# Substitutions in a nanobody against a Leptospira phosphoglucomutase/phosphomannomutase

The starting design was a 116-residue nanobody modelled against a helix and neighbouring loops of the target, a Leptospira phosphoglucomutase/phosphomannomutase C-terminal domain protein. All structures here were predicted, and each effect reflects a computed assessment of the interface, not a measurement.

Target: MEGSAGKEKIRKSLESLRTADLLGKKIHQRKIVGVLDYKTQTAKGNASKTAFSGCPSSDVIQVILEGNAKLTIRPSGTEPKIKIYSSFQSLKAPKSKEEIRNLTEGLLSEIRISEEIFLTLAGLS

Starting design: EVQLVESGGGLVQAGGSLGLSCSASGLDDESLRMGWYRQAPGKQREFVARIYYTGYKLYADTVKGRFTISRDNAKNTVYLQMNSLKPEDTAVYYCSSRGEGRRDYWGQGTLVTVSS

Predicted structure:
Amino acid sequence: MEGSAGKEKIRKSLESLRTADLLGKKIHQRKIVGVLDYKTQTAKGNASKTAFSGCPSSDVIQVILEGNAKLTIRPSGTEPKIKIYSSFQSLKAPKSKEEIRNLTEGLLSEIRISEEIFLTLAGLS
Amino acid sequence: EVQLVESGGGLVQAGGSLGLSCSASGLDDESLRMGWYRQAPGKQREFVARIYYTGYKLYADTVKGRFTISRDNAKNTVYLQMNSLKPEDTAVYYCSSRGEGRRDYWGQGTLVTVSS
């Protein structure tokens, strides 16, 4: 019963994202420039349907951000939980241990903020 | 321990303005962001506004253009300026903070009542 209620909330959240007009919205410092919906297998903006090649339909939404950063959201298969995957890269090649540390800390902070905003857009935070 | 204390709640007529503040103490690490949520009688708590340490601000659609969040990092204080208030804004307003460990801290809440 409790797990069923949690799964329904997650399903409604993903449907909310699916119907939202996401292109052009900002997630922290980056605009959404592409949207991939693996359930409907639709691609919007700077995204390609080739991402779906060989993939069965699944309840997954991925947004592509400026600078080719990506956020992916899906339900957990066995628990009433949502999962978010992030792919962010540094645009600068670090030249020292200090620069590596600073760039790493900056990327981690951006990821954490971007994930929280994505969850808020889904109505989950 | 960590303590978040809200102030500034009260009774105001529709169309009026009210400023809320929230002072944070006892935080072990820097807050990733601070923000405001609200809960009207019989409803679920809902997001209102959030400000990140970078200065990035996020607002619920229902308050955009009317509410302004700001932060004084030196004082660990977040402010919510509420303008053009509506009866629908009546709620207990809660301050929240999240640090890098993703642990949420909540204040006790301050009541805002908007009369018609």

Numbering is sequential along each chain, not by an antibody scheme. The binder's CDR2 lay across target I113 and I117, while binder R33, R50 and R98 formed salt bridges with target E116. Framework F47 rested on target T120. In CDR3, E100 paired with target R112, and R102 sat near that same positive charge.

## 1. R33N+L58Y

Binder R33, in CDR1, formed a salt bridge with target E116, and L58, in CDR2, lay against target I117 and T120. The candidate came out ahead in the prediction and became the current lead. N33 made no stable contact, while Y58 kept both partners, perhaps covering them better with its ring. Binder D61 paired with target K25, and binder Y37 and R98 hydrogen-bonded to target S125, although some contacts with target I113 and H28 disappeared. Neither substitution can be credited alone.

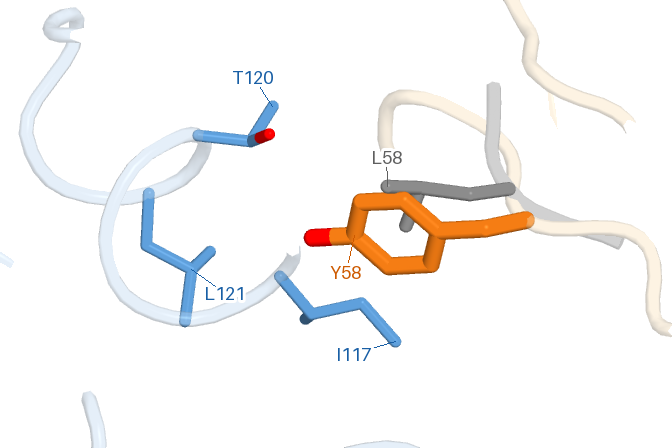
L58Y near target I117, T120 and L121, with the old side chain gray, the new one orange and target residues blue. These views use one predicted model apiece and draw its polar contacts as dashes; some don't hold up in repeat predictions, and the text doesn't count them.

## 2. L32F+Y53N

Binder L32, in CDR1, now had no stable contact, and Y53, in CDR2, hydrogen-bonded to target S109. Predicted affinity was higher, and both substitutions were carried forward. Neither new residue engaged the target steadily, and the hydrogen bonds to target S125 were lost, so the contacts do not explain the gain.

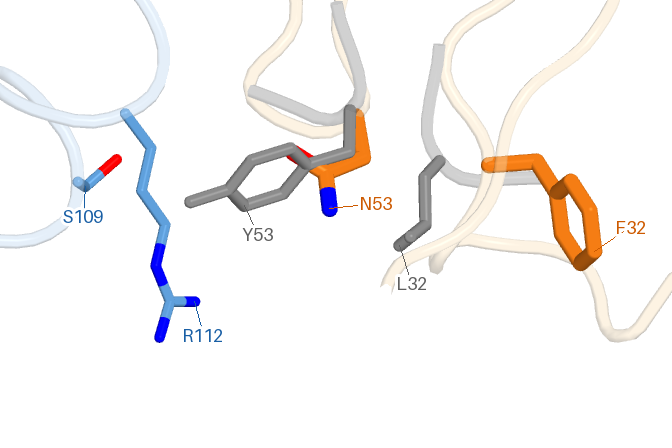
L32F+Y53N with target S109 and R112.

## 3. R50T+Y56S

In CDR2, R50 paired with target E116 and hydrogen-bonded to T120, while Y56 touched target H28 and I113 and bonded to the H28 backbone. The candidate came out far behind the current lead in the prediction. It had no reliable pose, plausibly because the short side chains gave up both a charge pair and an aromatic surface.

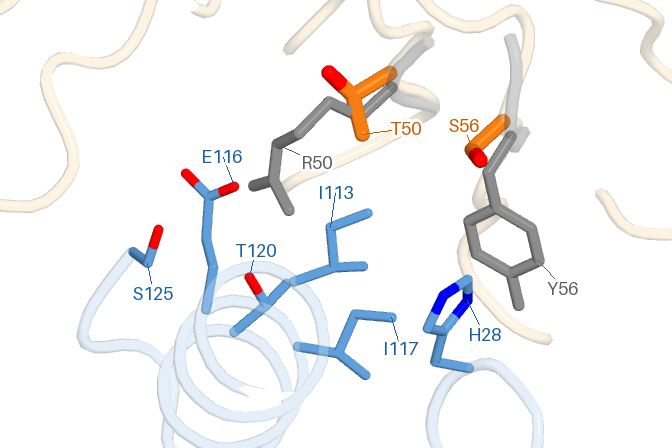
R50T+Y56S laid onto the earlier pose, with target H28, I113, E116 and T120.

## 4. Y58S

Binder Y58 covered target I117 and T120. Serine was predicted to be very harmful. The nanobody could not be placed with confidence, which suggests that this patch needs a sizeable nonpolar surface that a small hydroxyl side chain cannot supply.

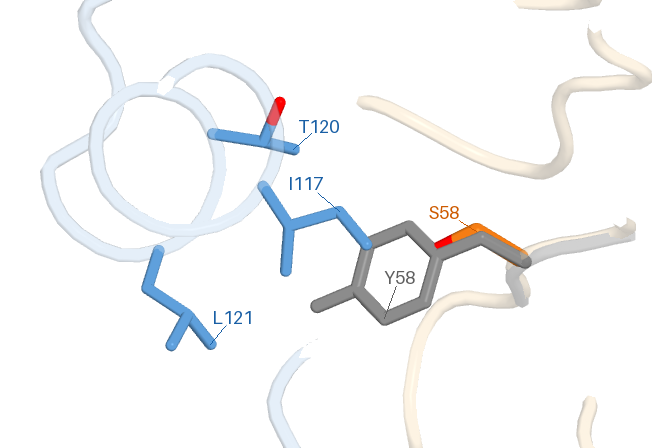
Y58S laid onto the earlier pose, with target I117, T120 and L121.

## 5. Y56E

Binder Y56 lay against target H28 and I113 and bonded to the H28 backbone. With glutamate, the modelled interaction got much weaker. E56 still touched and hydrogen-bonded to H28 but missed I113, while binder Y52 gained contact with target I117. A carboxylate is probably a poor replacement for a ring beside isoleucine.

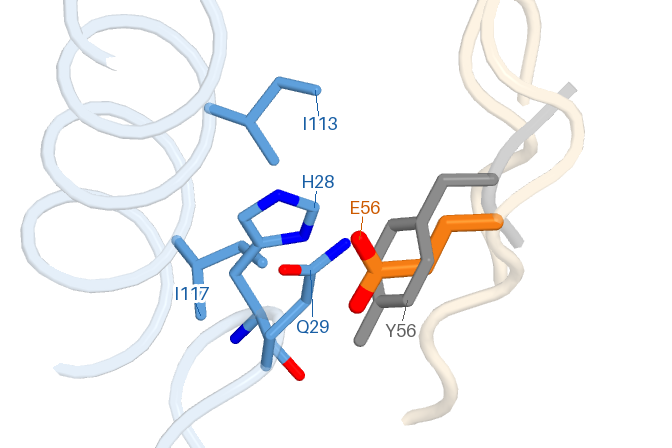
Y56E with target H28, Q29, I113 and I117.

## 6. N53Y+Y58D

Binder N53 had no stable partner, whereas Y58 rested on target I117 and T120. Predicted affinity was far lower, and no dependable pose emerged. Earlier designs had docked with Y53, so the likelier cause was the short, charged aspartate on a largely nonpolar patch.

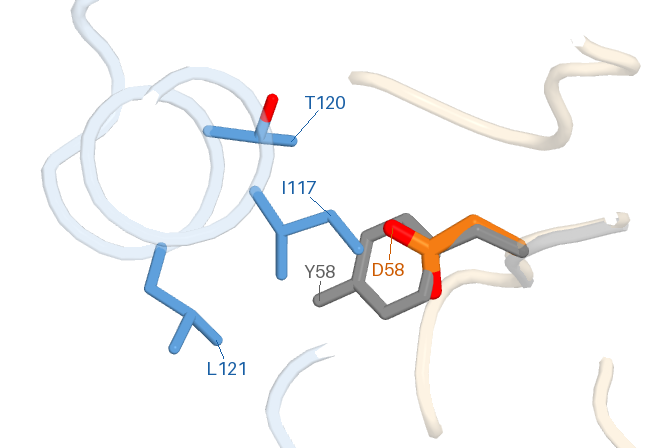
Y58D laid onto the earlier pose, with target I117, T120 and L121.

## 7. T54Y+Y56W

In CDR2, T54 only grazed target S109 and I113, and Y56 contacted target H28 and I113. In the prediction, this pair fell well behind. Y54 reached S109 and W56 spread over H28, I113 and I117, but the H28 backbone bond was lost, as was binder R50's packing against target E116. The added bulk may have disturbed the fit of the loop.

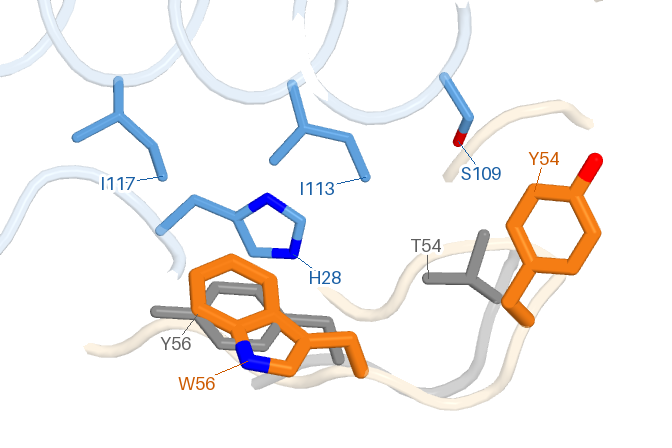
T54Y+Y56W with target H28, S109, I113 and I117.

## 8. S31P

Binder S31, in CDR1, made no lasting contact. Proline was predicted to be helpful and joined the current lead. P31 also stayed off the target, but binder E100 gained a backbone hydrogen bond with target R112, while binder Y56 lost its bond to target H28. Proline restricts the backbone and may have steadied CDR1 in a useful shape.

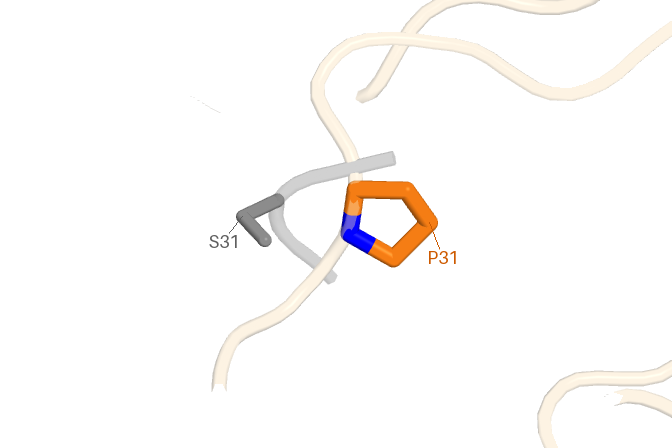
S31P, with no target residue close enough to draw.

## 9. D29L+G99D

Binder D29, in CDR1, had no stable partner, and G99, in CDR3, made a backbone hydrogen bond with target R112. The modelled interaction got weaker. Neither new residue engaged the target. Binder Y56 gained contact with target I113, but CDR1 contacts present in the current lead vanished: F32 with target R112 and I113, and N33 with target E116. CDR3 may need glycine's flexibility here.

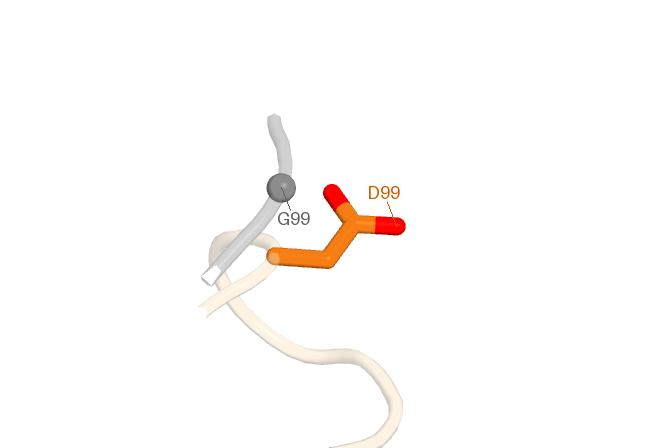
G99D, with no target residue close enough to draw.

## 10. N33E+Y52H

Binder N33 and Y52 both hydrogen-bonded to target E116, and the Y52 ring, in CDR2, lay on target I113 and E116. Together the substitutions were predicted to be very harmful, leaving no trustworthy pose. E33 may have repelled E116, and histidine may have lacked tyrosine's reach.

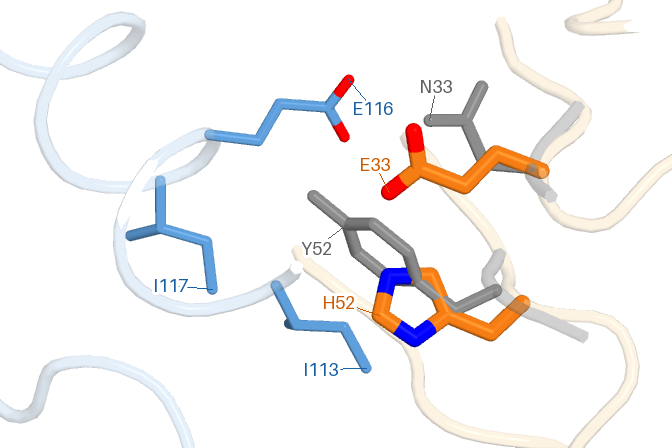
N33E+Y52H laid onto the earlier pose, with target I113, E116 and I117.

## 11. G101R

Binder G101, in CDR3, had no persistent contact. Predicted affinity was much lower with arginine. R101 found no partner, and binder F32 and N33 lost their hold on the target helix. Extra bulk or positive charge may have rearranged CDR3 and, through it, CDR1.

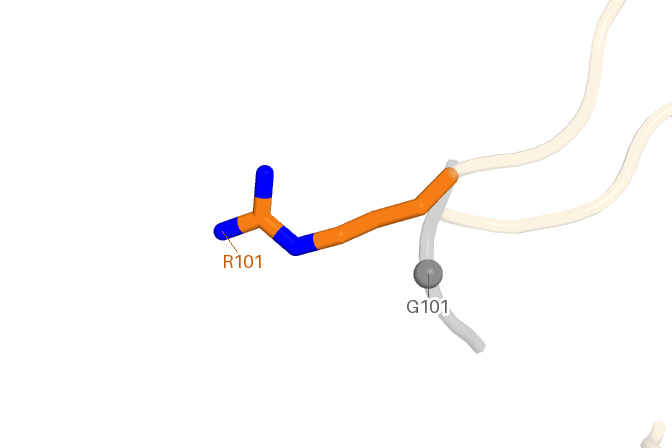
G101R, with no target residue close enough to draw.

## 12. T54L+Y58R

Binder T54 brushed target S109 and I113, and Y58 sat on target I117 and T120. The prediction put this candidate far behind, with no settled pose. Losing the ring at 58 again seems a likely cause, although L54 may have contributed.

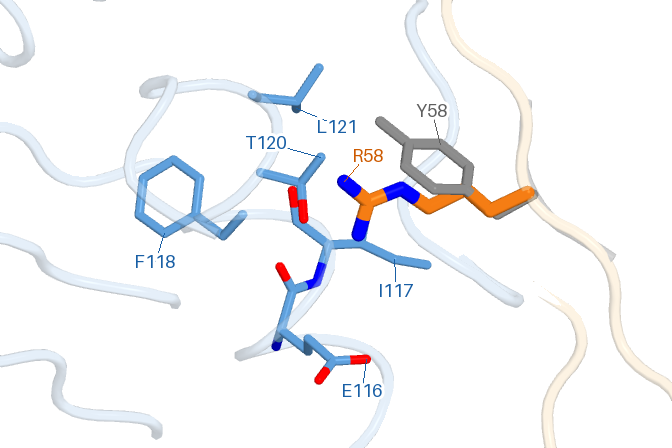
Y58R laid onto the earlier pose, with target residues including I117, T120 and L121.

## 13. F32M+Y52T

Binder F32 leaned on target R112 and I113, while Y52 touched target I113 and hydrogen-bonded to E116. The modelled interaction became far weaker, and the pose was uncertain. Removing both rings probably uncovered I113, and threonine was likely too short to reach E116.

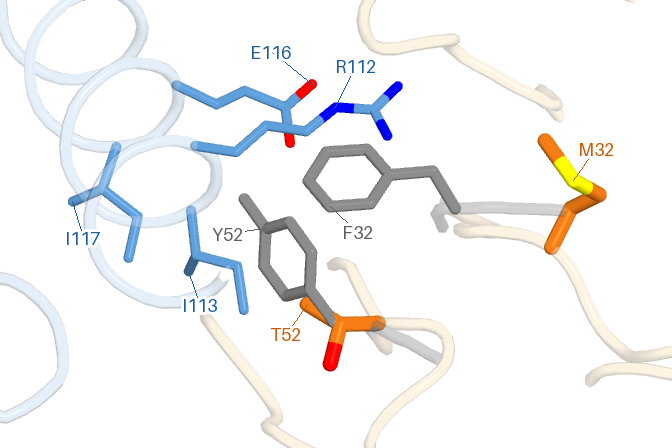
F32M+Y52T laid onto the earlier pose, with target R112, I113, E116 and I117.

## 14. Y56V+E100L

Binder Y56 now rested on target H28 and I117, and E100 held target R112 through a salt bridge and a backbone hydrogen bond. Predicted affinity was far lower, with no reliable placement. Valine offers less surface and leucine cannot pair with arginine, so either could be responsible.

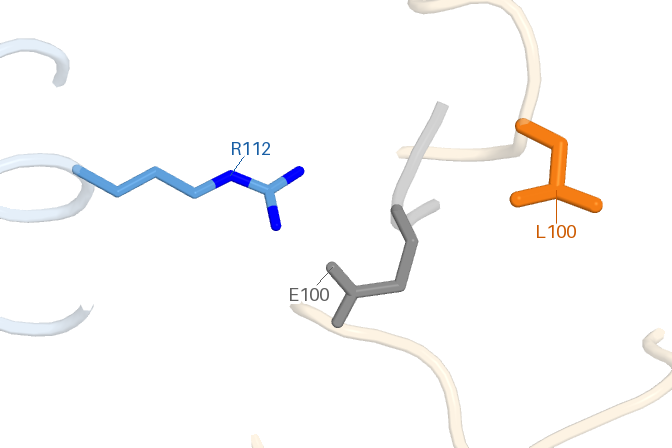
E100L laid onto the earlier pose, with target R112.

## 15. Y52P

Binder Y52 covered target I113 and hydrogen-bonded to E116. Proline here was predicted to be very harmful. No convincing pose formed, probably because the ring and hydroxyl were both gone, and perhaps because proline distorted CDR2.

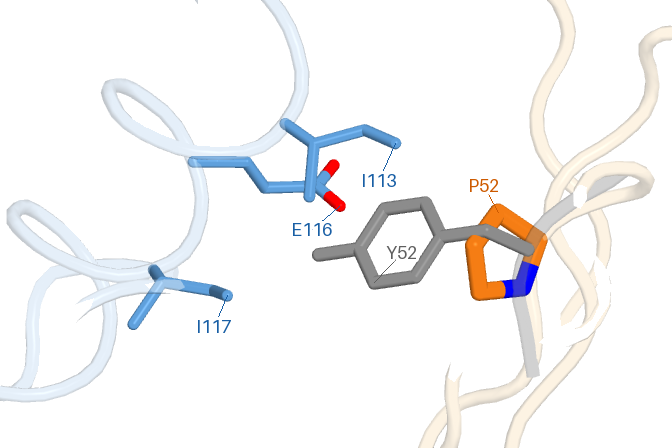
Y52P laid onto the earlier pose, with target I113, E116 and I117.

## 16. G99Q

Binder G99 bonded through its backbone to target R112. The candidate came out behind in the prediction. Q99 lost that bond, and the F32 and N33 contacts went too, though binder Y56 reached target I113 and binder R98 bonded to target S125. The resemblance to candidate 9 suggests that losing glycine mattered more than the replacement's charge.

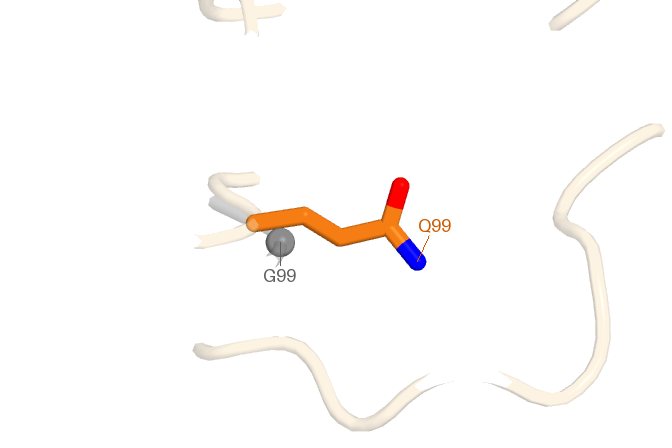
G99Q, with no target residue close enough to draw.

## 17. N33R+R102N

Binder N33 hydrogen-bonded to target E116, and R102 sat near the like-charged target R112. The pair was predicted to be harmless but no clear help, and the current lead stayed. R33 formed a salt bridge with E116 and N102 hydrogen-bonded to R112, but binder E100 lost its backbone bond to R112. These changes may have offset one another.

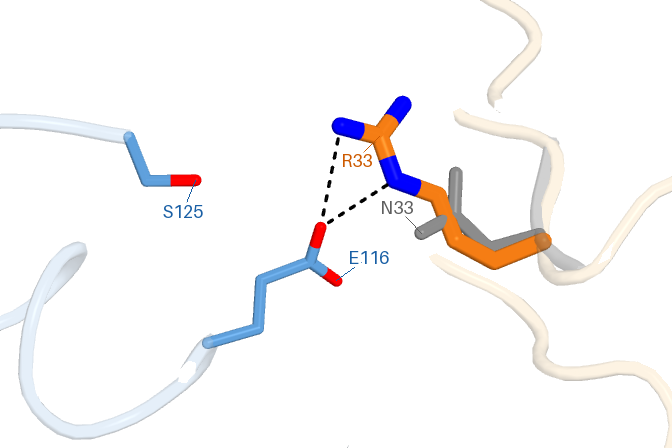
N33R with target E116 and S125.

## The final design and what the target wants

The best design was candidate 8, carrying S31P+L32F+R33N+Y53N+L58Y. It came out far ahead of the start in the prediction, with moderate confidence in its modelled interface.

Final design: EVQLVESGGGLVQAGGSLGLSCSASGLDDEPFNMGWYRQAPGKQREFVARIYNTGYKYYADTVKGRFTISRDNAKNTVYLQMNSLKPEDTAVYYCSSRGEGRRDYWGQGTLVTVSS

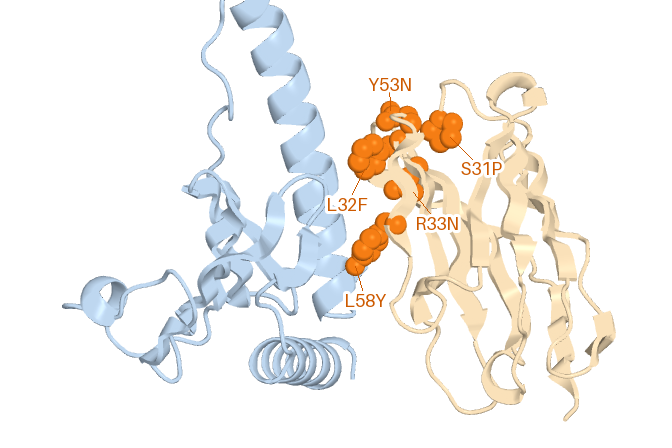
The final complex, with the target pale blue, the binder pale orange and side chains that differ from the start as orange spheres.

The predictions favored aromatic cover over the target helix: binder Y52 on target I113 and E116, Y56 on target H28 and I117, and Y58 on target I117 and T120. Single substitutions supported each of these tyrosines. Around them, the favored design paired binder R50 and R98 with target E116, E100 with target R112, and D61 with target K25, while binder F32 added packing and N33 a hydrogen bond. None of these surrounding residues was tested alone.

The predictions also favored proline at binder position 31 and glycine at 99 and 101, probably for loop shape. They argued against small or charged replacements for the three tyrosines, against enlarging 54 and 56 together, and against assuming that a residue without target contacts is free to change.